# Fitting a helical minibinder to a fish C1q domain

The site on this target, a C1q domain-containing protein from teleost fish, mixes charged side chains and polar loops with hydrophobic groups. A binder has to cover the nonpolar surface while offering partners to the polar groups it shields from water. The candidate here is an 89-residue minibinder that meets the site with two helices. All complexes described are models, and their binding outcomes are predicted rather than measured.

Target sequence: MDCNRETTDPKPTGDRDDGSDDVKPGRTIAFTAKLEICNSYPTHAGPLRFTNVLVNEGHGYRPETGVFTCPLPGFYHFTVHASTYGRAQFMINKNGQNVVSAYHNTLCDRKSQMASISSVIQLSESDKVWVQLWGSPRNDIFSSPDNDTVFLGFRLG

Starting binder: HLSEELREEARRRRRQALRNFLQALRNNTEQFLASYREEAQEEDPEDAEEIKAEYLESALQSAEFMLLEFLLDLQRIRQKAEEEEEEHQ

Each mutant is made from the working design, the best so far, and compared with it.

## 1. Serine 62 to leucine

Changing serine 62 to leucine is predicted to leave binding about the same. On helix 2, the serine only grazes target Ala45 and Gly46, while leucine rests against Gly46 and Pro47. Binder Arg12 also gains a salt bridge to target Glu125. The added contacts bring no clear benefit, and serine stays.

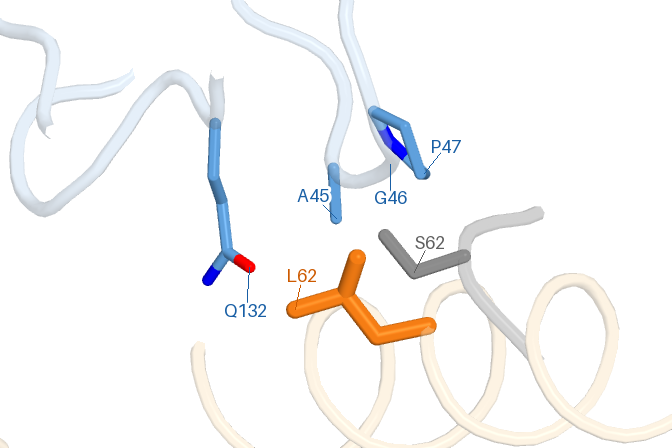
Serine 62 (gray) to leucine (orange), with target Ala45, Gly46, Pro47 and Gln132 (blue). Here and below, any dashes link polar atoms that lie close in one sampled model; the description keeps to bonds found in a majority of the models.

## 2. Glutamate 54 to isoleucine, aspartate 73 to serine

Together, these changes are expected to hurt badly. Both lie on helix 2, where Glu54 touches target Pro137 and Asp73 forms salt bridges with target Arg62 and Lys128. The mutant cannot be placed reliably on the target. Removing a negative charge from that basic patch is a plausible cause, though neither change is tested alone.

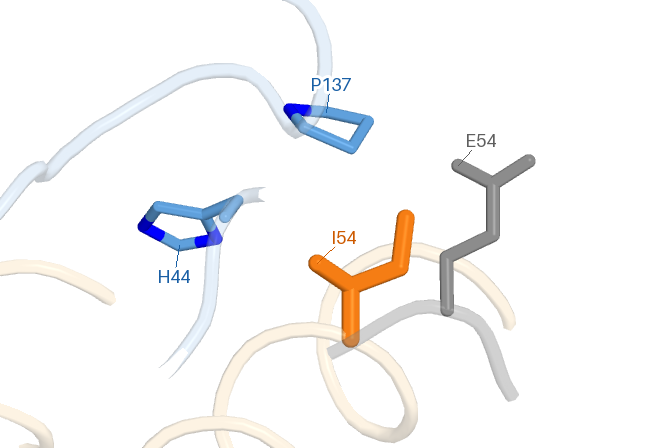
Glutamate 54 to isoleucine, with target His44 and Pro137.

## 3. Methionine 66 to valine

Valine here is predicted to weaken binding greatly. Met66 reaches from helix 2 to Trp130 on a target strand, and with valine the model finds no dependable binding mode. The short, branched side chain probably cannot reach the indole ring, and it also suits a helix less well.

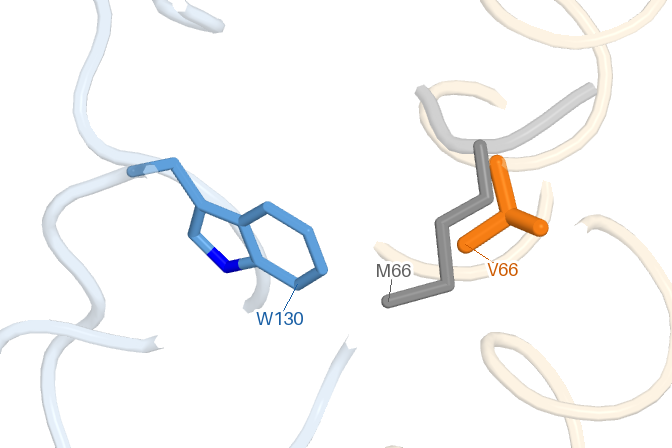
Methionine 66 to valine, with target Trp130.

## 4. Phenylalanine 65 to tyrosine

The predicted effect of this change is negative. Phe65, on helix 2, lies against target Pro47 and Arg49. Tyrosine keeps those contacts, adds target His44 and hydrogen-bonds to Arg49, so the contacts do not explain the loss. Possibly the new bond fails to repay the cost of stripping water from the hydroxyl.

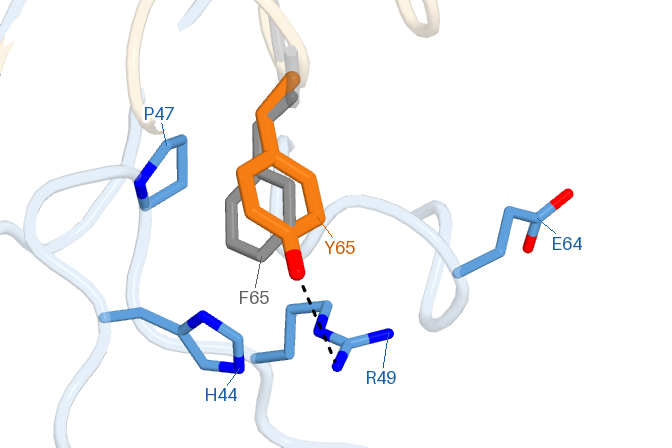
Phenylalanine 65 to tyrosine, with target His44, Pro47, Arg49 and Glu64.

## 5. Tyrosine 55 to histidine, glutamate 69 to aspartate

This pair on helix 2 gives a predicted gain, and both changes enter the working design. Tyr55 hydrogen-bonds to the backbone of target Gly135 and Ser136 and touches Pro137, whereas histidine makes no lasting contact in this model.

Asp69 keeps the glutamate's salt bridges to target Arg62 and Lys128 and its hydrogen bond to Thr65. It loses the bond to target Thr69, but its backbone now bonds to Arg62. Binder Arg76 also gains a hydrogen bond to the backbone of target His59. The shorter acid may seat the helix better, though neither change can be credited separately.

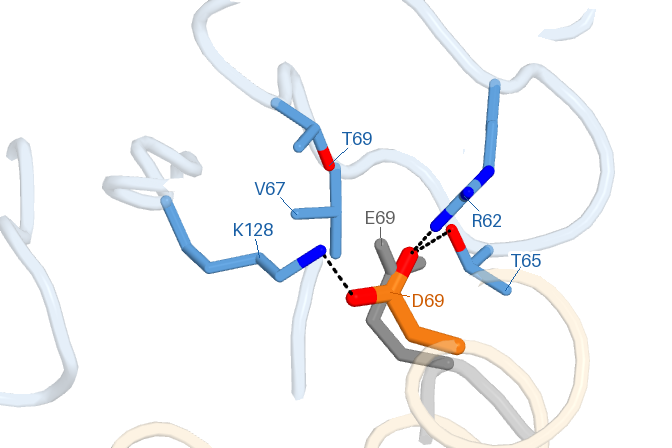
Glutamate 69 to aspartate, with target Arg62, Thr65, Val67, Thr69 and Lys128.

## 6. Asparagine 28 to glutamate, aspartate 69 to alanine

A large predicted loss follows these changes, and no trustworthy complex emerges. Asn28, on helix 1, only brushes target Gly96 and Gln132, while Asp69 engages target Arg62, Thr65 and Lys128. Alanine has neither charge nor a side-chain hydrogen-bonding group, which makes it the likelier cause, although the new charge at 28 could contribute.

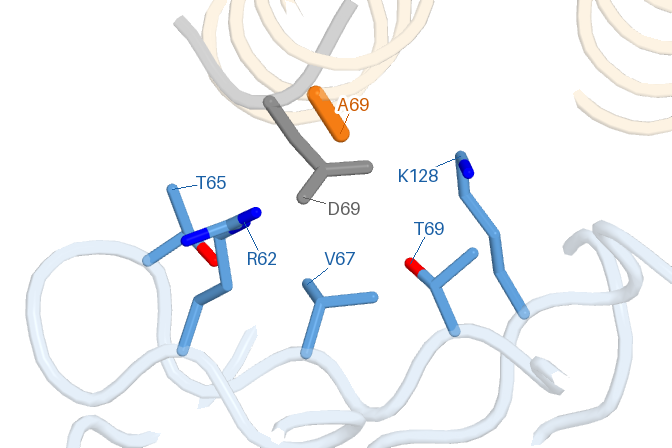
Aspartate 69 to alanine, with target Arg62, Thr65, Val67, Thr69 and Lys128.

## 7. Methionine 66 to phenylalanine

Phenylalanine at 66 is predicted to strengthen binding and is carried forward. It keeps the methionine's contact with target Trp130 and also reaches Pro47. Binder Phe65 picks up target His44, while binder Asn27 loses target Gln97. Taken with the valine result, this suggests that the position rewards a hydrophobic side chain large enough to span the tryptophan and proline rings.

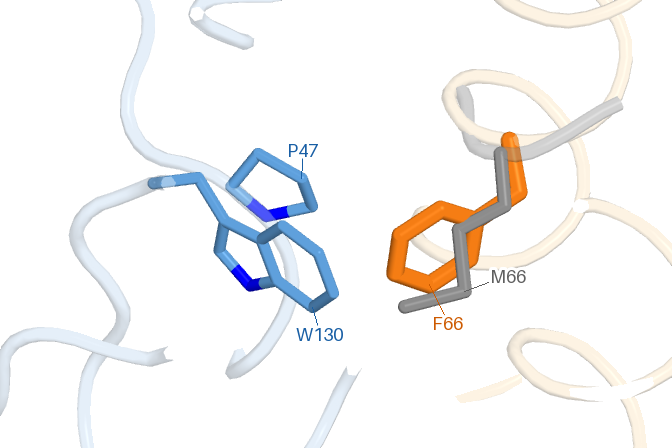
Methionine 66 to phenylalanine, with target Pro47 and Trp130.

## 8. Leucine 72 to tyrosine

Tyrosine at 72 is expected to hurt. Leu72, on helix 2, sits against Arg62 and Glu64 in a target loop. Tyrosine touches both and adds Thr65, so lost contact is not the explanation. The long, rigid ring may fit this loop less comfortably.

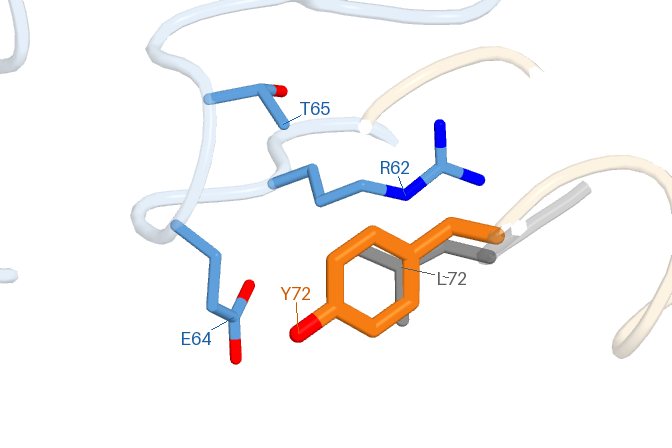
Leucine 72 to tyrosine, with target Arg62, Glu64 and Thr65.

## 9. Leucine 72 to valine

Valine at the same position is predicted to weaken binding. It retains target Arg62 but no longer reaches Glu64. New contacts elsewhere, from binder Ser35 to target Gly135 and binder His55 to target Pro137, do not compensate. With both a larger and a smaller residue disfavored, leucine seems well sized, and it stays.

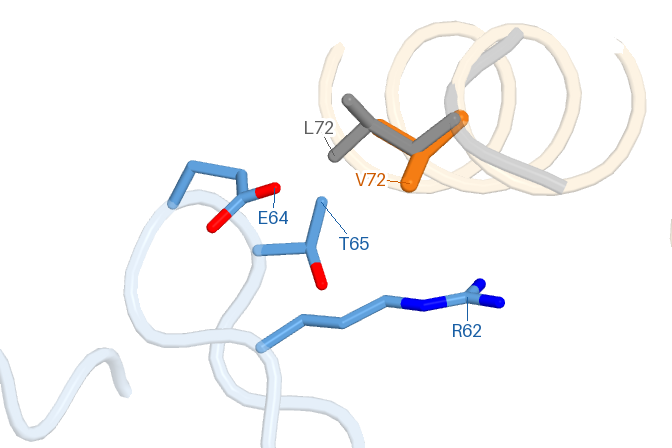
Leucine 72 to valine, with target Arg62, Glu64 and Thr65.

## 10. Serine 35 to aspartate

This change brings a large predicted gain and joins the working design. Ser35, on helix 1, has no stable partner, whereas aspartate lies against target Gly135 and hydrogen-bonds to its backbone. More of that loop becomes engaged too: binder Glu39 gains a hydrogen bond to target Ser136 and a salt bridge to Arg138, and binder His55 touches Ser136. A carboxylate is a good acceptor for a backbone NH, and here it may hold the loop within reach of its neighbors.

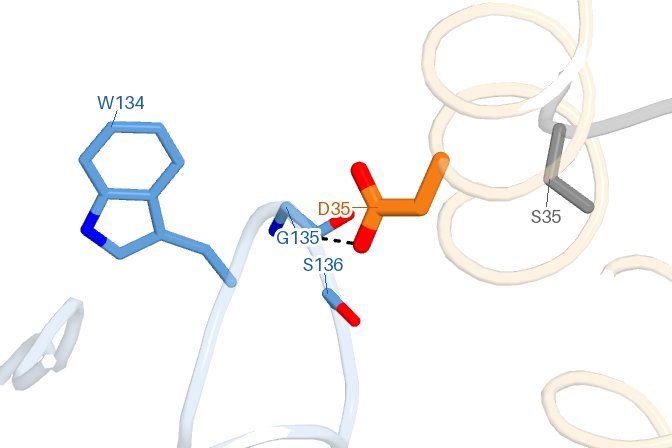
Serine 35 to aspartate, with target Trp134, Gly135 and Ser136.

## 11. Serine 58 to alanine

For alanine at 58, the predicted effect is negative. Ser58, on helix 2, touches target His44 and Pro137 and hydrogen-bonds to the Ala45 backbone. Alanine keeps only His44. Binder Gln61, Phe65 and Lys80 also lose their respective contacts with target Thr43, His44 and Asp22, suggesting that the small hydroxyl helps align the helix.

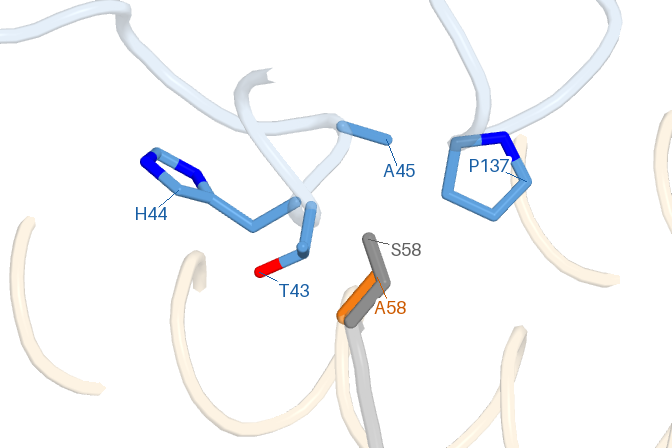
Serine 58 to alanine, with target Thr43, His44, Ala45 and Pro137.

## 12. Glutamine 31 to asparagine, aspartate 35 to phenylalanine

These helix 1 changes are predicted to weaken binding sharply. Gln31 hydrogen-bonds to target Gln132, which the shorter asparagine scarcely reaches. Phe35 leans on target Trp134 but loses the aspartate's bond to Gly135. Binder Glu39 releases target Ser136 and Arg138, and binder His55 leaves Ser136, although binder Asn20 gains a bond to target Ser126. Hydrophobic contact seems a poor substitute for this polar network, but either change could be responsible.

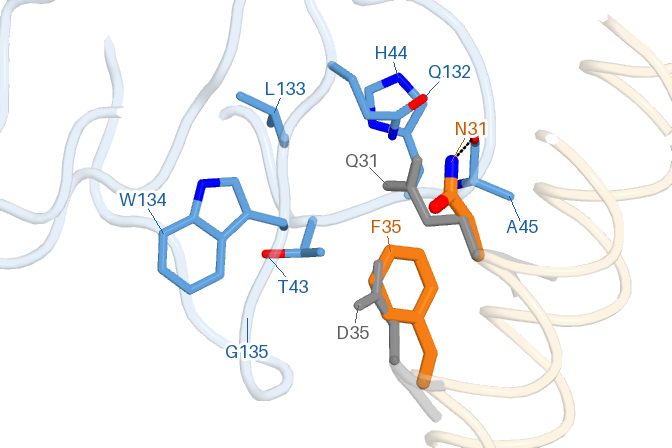
Aspartate 35 to phenylalanine and glutamine 31 to asparagine, with the old binder overlaid on the new pose and target residues including Gln132, Trp134 and Gly135.

## 13. Serine 58 to alanine, glutamine 79 to arginine

The combination is expected to hurt severely. Ala58 again keeps only target His44. Binder Gln61 loses target Thr43 and His44, and binder Glu54 loses its salt bridge to target Arg138. The loss exceeds that of alanine alone, which implicates the arginine in this setting. Its contacts do not say why, since neither residue at 79, late in helix 2, holds onto the target.

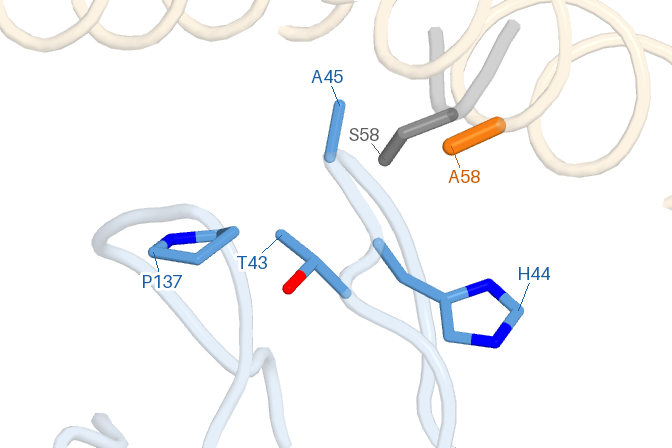
Serine 58 to alanine in the double mutant, with target Thr43, His44, Ala45 and Pro137.

## 14. Glutamate 46 to arginine

The predicted effect of this charge reversal is roughly neutral. Neither side chain, early in helix 2, touches the target consistently, which probably explains the tolerance. Elsewhere, binder Asn27 gains a bond to the backbone of target Asn95, while binder His55 and Lys80 lose target Ser136 and Asp22, respectively. Glutamate stays.

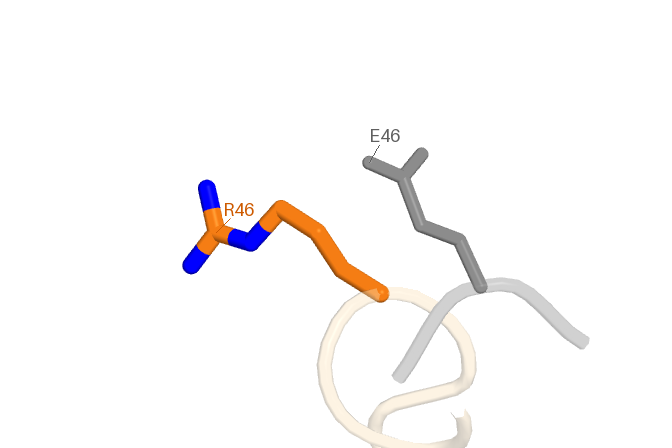
Glutamate 46 to arginine, with the old binder overlaid on the new pose and no target residue near enough to draw.

## 15. Glutamine 31 to histidine, leucine 68 to asparagine

This mutant shows a large predicted loss. His31 contacts target Met91 and Trp134 but gives up the glutamine's hydrogen bond to Gln132. On helix 2, Leu68 covers target Glu64 and Thr65, whereas asparagine only skims Thr65. Binder Glu39 loses target Ser136 and binder Glu54 loses target Arg138, and new hydrogen bonds from binder Asn27 and Asn28 do not make up the difference. Both changes remove a contact, so their shares remain unclear.

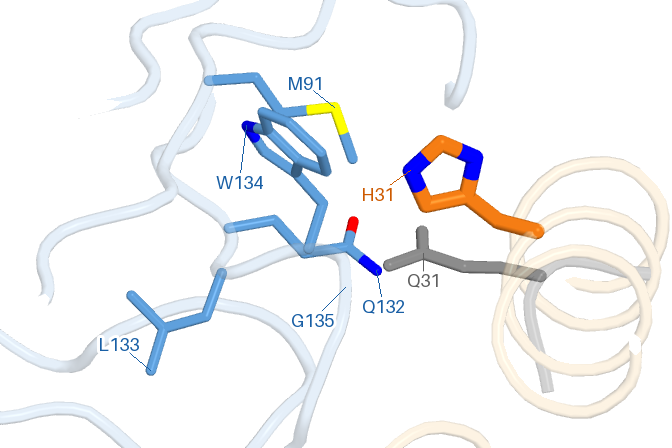
Glutamine 31 to histidine, with target Met91, Gln132, Leu133, Trp134 and Gly135.

## The final design and what the target wants

The best design is mutant 10, predicted to bind far better than the start, with a confidently modeled interface. It carries serine 35 to aspartate, tyrosine 55 to histidine, methionine 66 to phenylalanine and glutamate 69 to aspartate.

Final binder: HLSEELREEARRRRRQALRNFLQALRNNTEQFLADYREEAQEEDPEDAEEIKAEHLESALQSAEFFLLDFLLDLQRIRQKAEEEEEEHQ

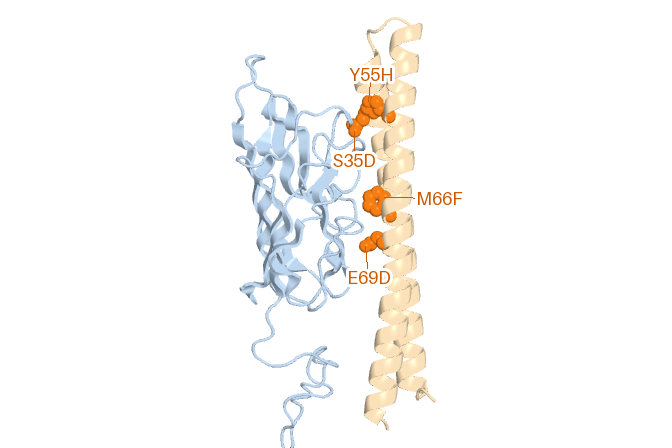
The final complex, with the target in pale blue, the binder in pale orange and the changed side chains as orange spheres.

The predictions favor a hydrophobic center on helix 2, with phenylalanine at 66 across target Pro47 and Trp130 and phenylalanine at 65 against His44 and Arg49. Beside it, leucines at 68 and 72 cover the target loop from Arg62 to Thr65, and aspartates at 69 and 73 pair with target Arg62 and Lys128.

They also favor well-placed polar groups: aspartate at 35 for the backbone of target Gly135, serine at 58 for that of Ala45, and glutamine at 31 for target Gln132. The evidence for binder positions 31, 68, 69 and 73 is less certain, because it comes only from paired changes.

The models argue against valine at 66, tyrosine at 65, either of these at 72, and alanine at 58. They also disfavor combinations that strip the acid from 35, 69 or 73. Extra contact alone does not ensure a predicted gain, and each side chain appears to need both the reach and the polarity to suit the surface it faces.